Q: What is the target, and where does the binder sit?

A: It is a group IIE phospholipase A2 from Colubroidea snakes. The site spans helices near its N-terminus, a glycine-rich loop and a stretch toward its C-terminus.

Q: The target sequence is: DRTPHVLVFASANLIQFGRIIEHLTGKHAFIYNGYGCYCGWGGSRQPVDATDWCCQAHDCCYQALSLRHCKPKVEKYFYSLGKDTVTCGGETECRRQTCECDKAAALCFRRSVFQDRFICYPNLLCQGPTPPCQDSYPLRKRR

The starting minibinder, with 79 residues and three helices, is: EKFSPAQLKQALNELVRAELRIERLLDEGAITPEELERLMEEARQIQFEFGEKTRNLEEGFTTFLEVVEENGAEKFFNF

Modelled complex:
Amino acid sequence: DRTPHVLVFASANLIQFGRIIEHLTGKHAFIYNGYGCYCGWGGSRQPVDATDWCCQAHDCCYQALSLRHCKPKVEKYFYSLGKDTVTCGGETECRRQTCECDKAAALCFRRSVFQDRFICYPNLLCQGPTPPCQDSYPLRKRR
Amino acid sequence: EKFSPAQLKQALNELVRAELRIERLLDEGAITPEELERLMEEARQIQFEFGEKTRNLEEGFTTFLEVVEENGAEKFFNF
Repeated sequence: DRTPHVLVFASANLIQFGRIIEHLTGKHAFIYNGYGCYCGWGGSRQPVDATDWCCQAHDCCYQALSLRHCKPKVEKYFYSLGKDTVTCGGETECRRQTCECDKAAALCFRRSVFQDRFICYPNLLCQGPTPPCQDSYPLRKRR
Repeated sequence: EKFSPAQLKQALNELVRAELRIERLLDEGAITPEELERLMEEARQIQFEFGEKTRNLEEGFTTFLEVVEENGAEKFFNF
């Protein structure tokens, strides 16, 4: 079913995002994989804390790009690393905006408390209603 | 002090299999709260060690995705 092509693109997305995370937070990027209800694994129900909300917002950021016909999971962008910053670039707006989604999530992680109890959190323990993405209304057509 | 490629793959297999086991037991209702906490703590320790001992992000994520596919766990990735 799956081709090696899918695995290659998925790892590229995680690698560039992971490098931004490590630069801005000082934490190993893998610690976020499987955190809470939204980080690294599917996404449903209420985020468990501020860090998890960063991942929910990141999912929504990608969804907004997908609705604009970008493919954020395979958009390979350019970036440069400053002391406490990331500067995004890319040959297309889709690539630059994918970088902006990743940057925003990493900055969100940096300002949010990290709680060990949510590392490797089973999705079946997630509870509550699934919050909608904040930007769903911008897609509504105006006359 | 960093994982070799074989050690990395073994650690990631242990992690993914631990998470699949927890999911299965929760879905079946076949786990006590005490067992659940112990299994989650074990998985967290593997995850923490993986983060500290992977040599670089590219090797770590590439191997992780390979292990996910080999264990049929790709339905959990939607990034």

What kind of evidence is there for its variants?

A: All structures and outcomes here are computed predictions, with no experiment behind them.

Q: What does E23Q+M40R+G60L do? Binder M40, in helix 2, rests on target P122 and L125, while E23 and G60 graze target L124 and F30 respectively.

A: It gives a far poorer predicted binder. No reliable pose emerges, so contacts cannot explain why, though arginine may suit that nonpolar patch badly.

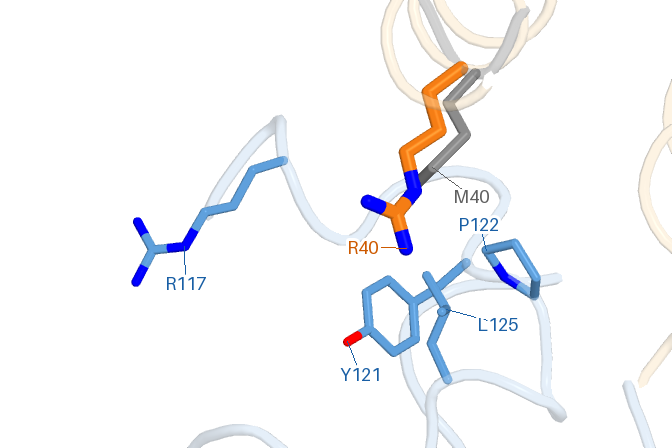
M40R overlaid on the earlier pose near target P122 and L125, with the old side chain gray, the new orange and target residues blue. Here and below, any dashes link polar atoms that lie close in one sampled model; a bond that most other predictions lack is treated as absent in the text.

Q: And F50W+E58I+F76Y? The old residues meet target F30, I15 and W41 respectively.

A: The predicted effect is strongly negative. The binder's placement is uncertain, leaving the cause open.

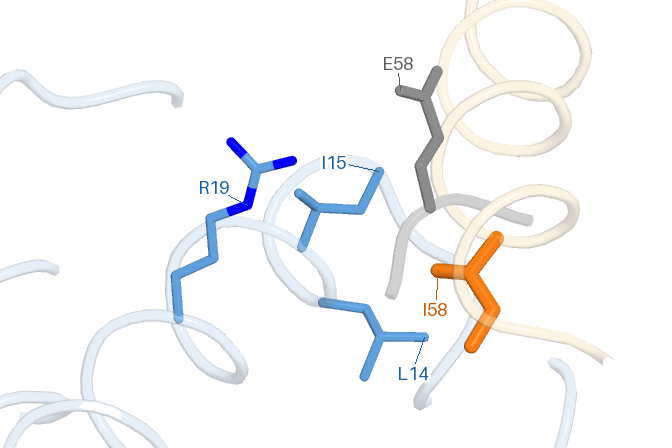
E58I beside target L14, I15 and R19.

Q: Binder G51, in helix 2, only brushes target H28. What about G51I?

A: Predicted affinity is higher, and this design becomes the incumbent. Isoleucine contacts target H28, F30 and I31, probably filling space that glycine leaves empty.

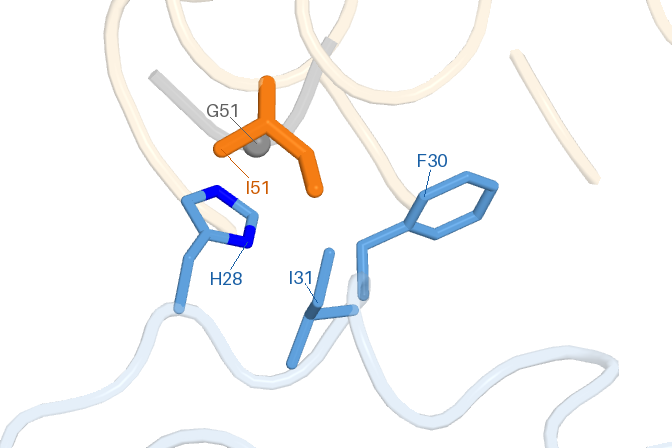
G51I with target H28, F30 and I31.

Q: How does E23W+L26P+Q47F fare? Binder E23 hydrogen-bonds to the target backbone at N123, Q47 does so at F30 and I31, and L26 covers target P122, L124 and L125.

A: It is far inferior by the score. Packing replaces those hydrogen bonds, and proline hardly reaches target L124. Proline may also distort helix 1.

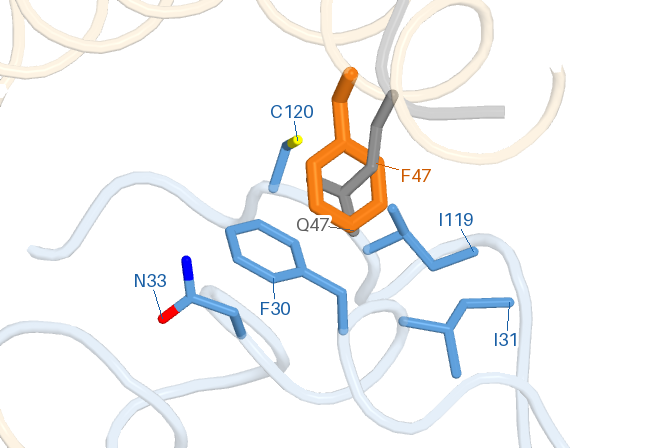
Q47F among target F30, I31, I119 and C120.

Q: What of L15W, where the helix 1 leucine skims target F30 and C120?

A: Predicted affinity is about level, so the incumbent stays. Tryptophan lies against target F30, N33 and C120, but the added contact brings no clear benefit.

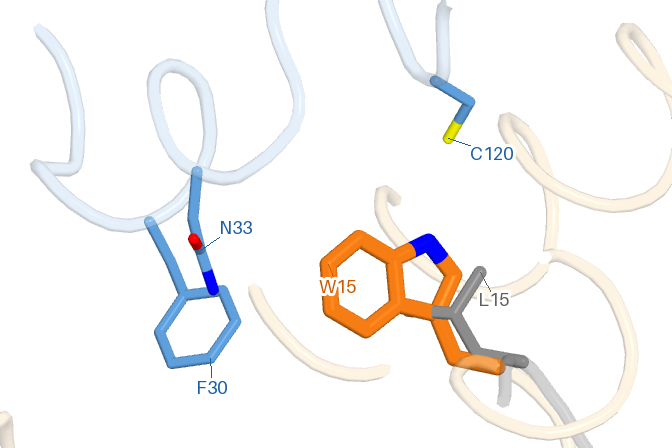
L15W with target F30, N33 and C120.

Q: And Q47K+I51L+F64L? All three old residues touch target F30, and F64, in helix 3, also reaches target N33 and W41.

A: The predicted effect is neutral. Lysine still bonds to the target backbone, L51 keeps isoleucine's partners, and L64 retains only target F30. Gains and losses could be cancelling.

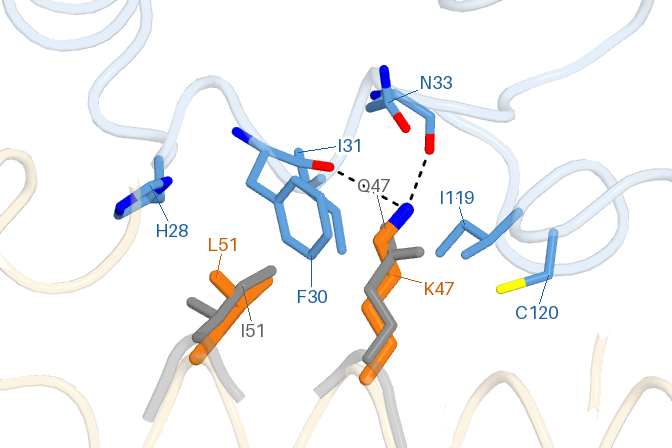
Q47K+I51L near target H28, F30, I31 and N33.

Q: What about L15W+D27A+G60L? Binder L15 grazes target F30 and C120, D27 grazes target L124, and G60, in helix 3, has no stable partner.

A: The modelled interaction gets stronger, and all three edits carry forward. Both W15 and L60 press on target F30, plausibly burying more of its ring. Since L15W alone is neutral, the gain seems to need at least one of the other edits.

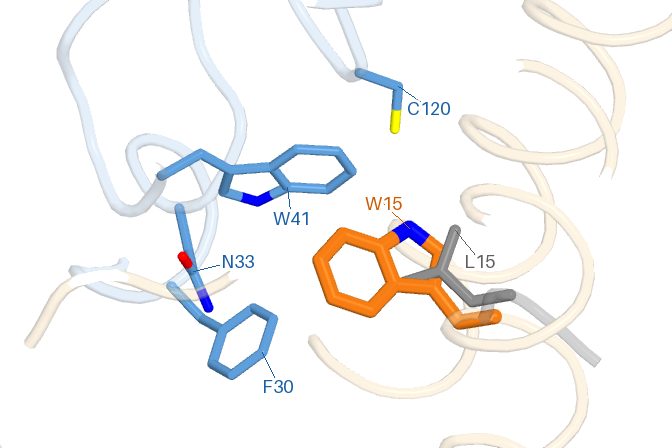
L15W amid target F30, N33, W41 and C120.

Q: How about W15Y+E19L+L65I? Binder W15 touches target F30, N33 and C120; E19 meets target W41 and C120; L65 meets target A10, S11 and L14.

A: It roughly ties with the incumbent, which stays. Tyrosine drops target N33, L19 keeps both partners, and I65 loses steady contact. The contacts do not explain why these losses cost so little.

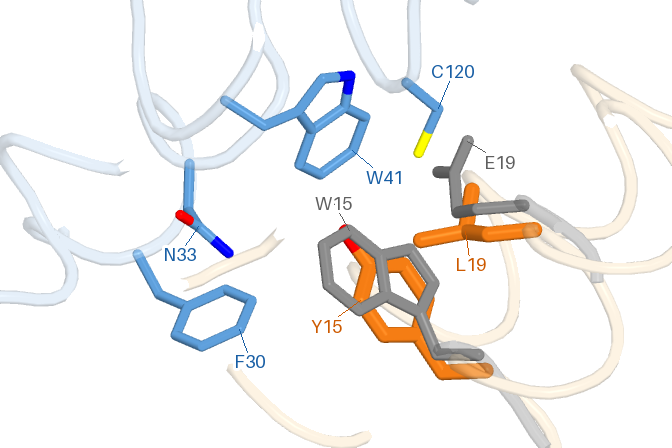
W15Y+E19L near target F30, W41 and C120.

Q: And L36D+L57Y+F76L? Binder L36 rests on target L125, L57 lies along target G18, R19 and E22, and F76 skims the glycine-rich loop.

A: Predicted affinity is much lower. Aspartate shifts to target P122, tyrosine adds contacts and backbone hydrogen bonds, and L76 stays loose. A charge beside nonpolar residues, or crowding by tyrosine, may outweigh the additions.

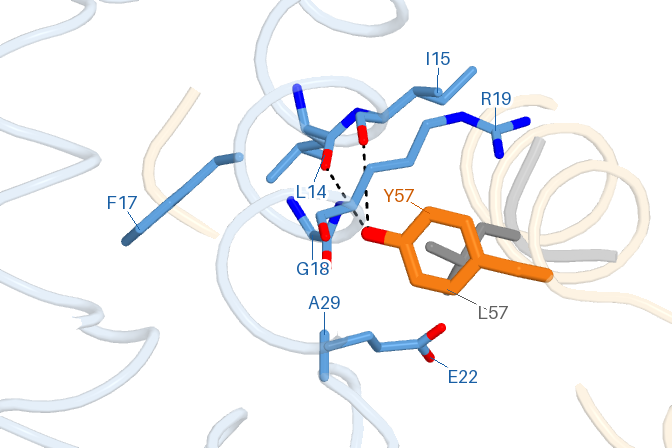
L57Y beside target I15, G18, R19 and E22.

Q: Binder L12, in helix 1, scarcely reaches target F30. What does L12S do?

A: The modelled interaction gets weaker. Serine has no lasting contact, and binder W15 loses target F30, suggesting that leucine helps position its neighbor.

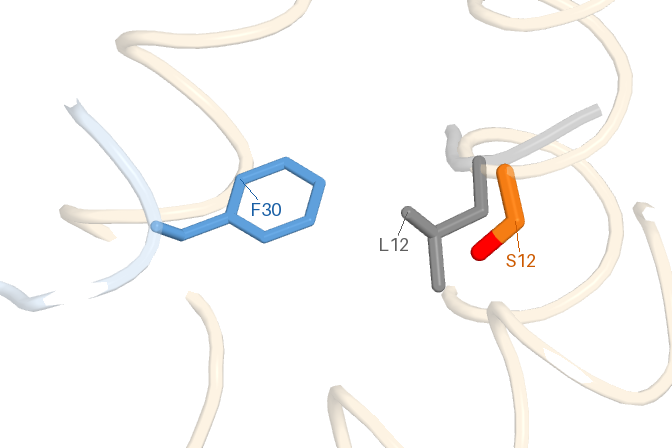
L12S near target F30.

Q: What about I46K, at a helix 2 position without steady target contact?

A: This design is a poorer predicted binder. Lysine finds no partner either, so the interface offers no explanation; isoleucine may support the binder's own fold.

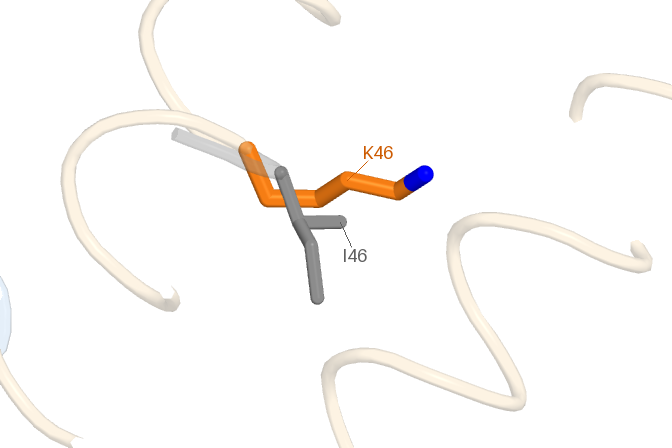
I46K, with no target residue close enough to draw.

Q: And Q47L+E69F+F79V? Binder Q47 bonds to the target backbone at F30 and N33, E69 brushes target R2 and L7, and F79 touches target L14.

A: Predicted affinity hardly moves. Leucine trades hydrogen bonds for packing against target F30, I31 and C120, F69 settles on target R2 and L7, and V79 disengages. The new packing perhaps offsets the losses.

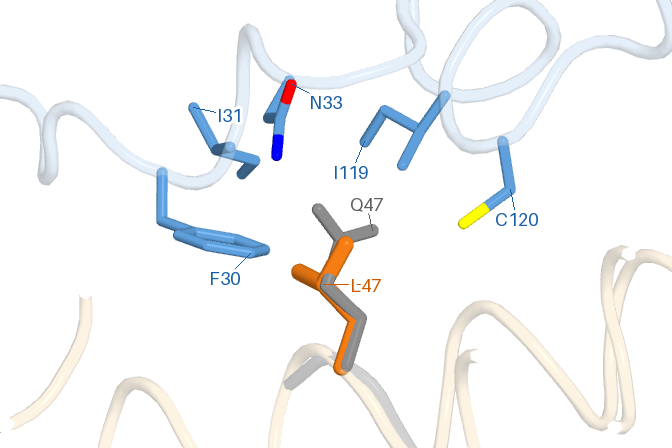
Q47L among target F30, I31, N33 and C120.

Q: What happens with R44W+F48W+I51L in helix 2? Binder R44 bonds to the target backbone at R117 and I119, F48 contacts target I31 and I119, and I51 contacts target H28, F30 and I31.

A: The predicted effect is negative. W44 merely touches target I119, W48 loses steady contact, and L51 loses target I31. The missing arginine hydrogen bonds are one likely contributor.

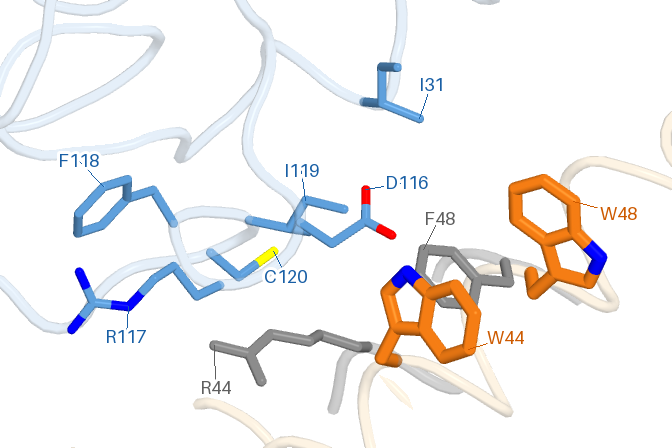
R44W+F48W near target I31, R117 and I119.

Q: And L57E+L60M+F76W? Binder L57 lies against target G18, R19 and E22, L60 against target F30, and F76 loosely by target W41.

A: It is inferior by the score. M60 adds target H28 and W76 bonds to target W41. E57 bonds to target H28 but sits near target E22, where like charges probably repel.

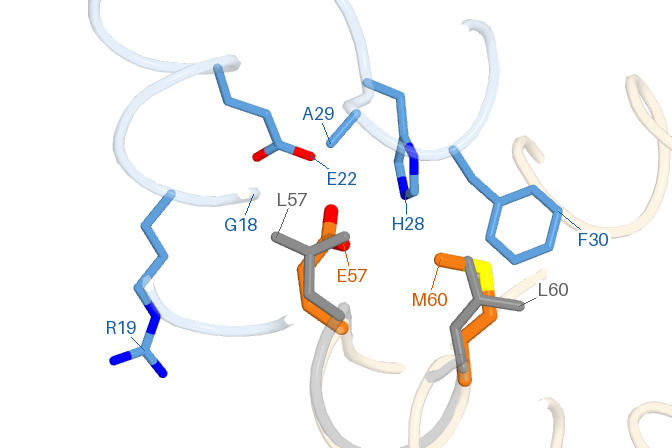
L57E+L60M beside target E22, H28 and F30.

Q: How does W15V+I22L+R44Y compare? Binder W15 covers target F30, N33 and C120, I22 touches target P122, and R44 bonds to the target backbone.

A: The modelled interaction gets far weaker. L22 keeps its partner, but valine falls out of contact and tyrosine only rests on target I119. Losing both bulk and hydrogen bonds is the likely cost.

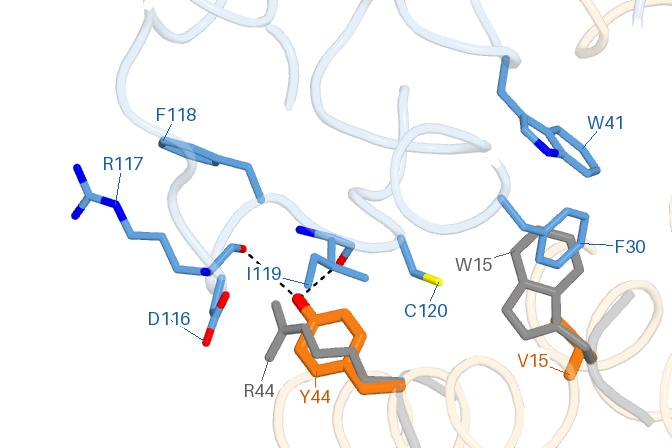
R44Y+W15V with target F30, R117, I119 and C120.

Q: What about E19L+F50I+E74D? Binder E19 contacts target W41 and C120, F50 contacts target F30, and loop residue E74 grazes target R2.

A: It is superior by the score and becomes the incumbent. L19 and I50 keep the same partners, while D74 has none. Leucine may suit its nonpolar neighbors better than glutamate, but E19L also appears in a neutral design, so the credit is unassigned.

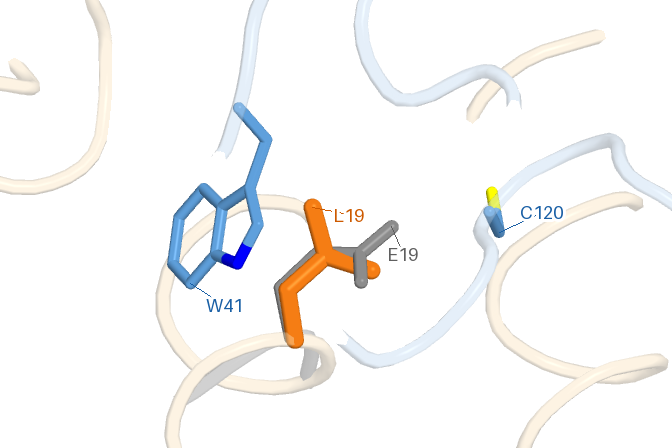
E19L beside target W41 and C120.

Q: And Q7E+W15Y+F76Y? Binder Q7 has no steady partner, W15 covers target F30, N33 and C120, and F76 rests on target W41 with a backbone bond to G42.

A: Predicted affinity is essentially unchanged, and the incumbent stays. Y15 touches target F30 and hydrogen-bonds to N33, Y76 preserves phenylalanine's contacts, and E7 remains free. These aromatic swaps appear tolerated here.

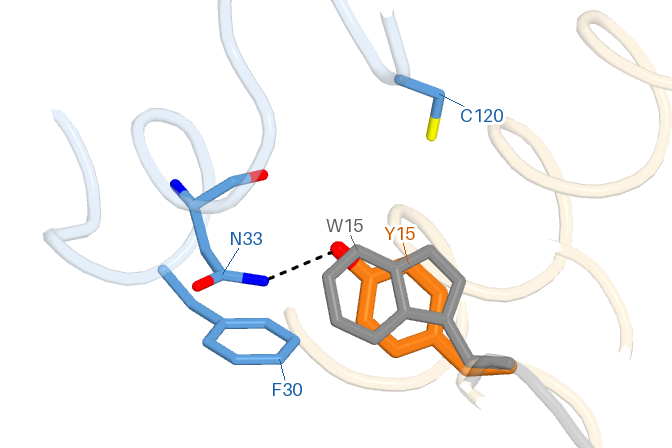
W15Y with target F30, N33 and C120.

Q: Which design is best overall?

A: The one carrying L15W+E19L+D27A+F50I+G51I+G60L+E74D, a far better predicted binder than the start, with a confidently modelled interface: EKFSPAQLKQALNEWVRALLRIERLLAEGAITPEELERLMEEARQIQFEIIEKTRNLEELFTTFLEVVEENGADKFFNF

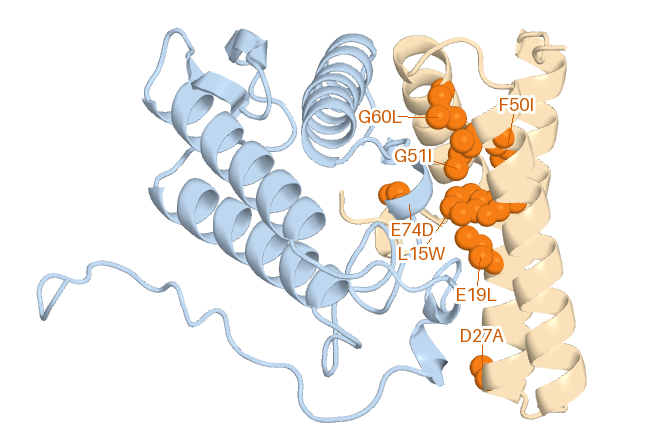
The final complex, target pale blue and binder pale orange, with side chains that differ from the start as orange spheres.

Q: What does this target want from a binder?

A: The predictions favor a nonpolar enclosure for target F30: isoleucine at binder position 51, the only gain isolated to one edit, alongside leucines at 12 and 60 and an aromatic at 15. In the best design, binder L19, F76 and F77 also meet target W41, while L26, L36 and M40 cover the patch around target P122 and L125.

They also favor arginine at 44, bonding to the target backbone. Binder Q47 does similar work, though designs with lysine or leucine there hold level.

They disfavor serine at 12 and lysine at 46, despite little direct contact. Less certainly, because the edits come in groups, they argue against aromatics at 44, valine at 15, proline in helix 1, charges at 36 or 40, and an acid at 57 facing target E22.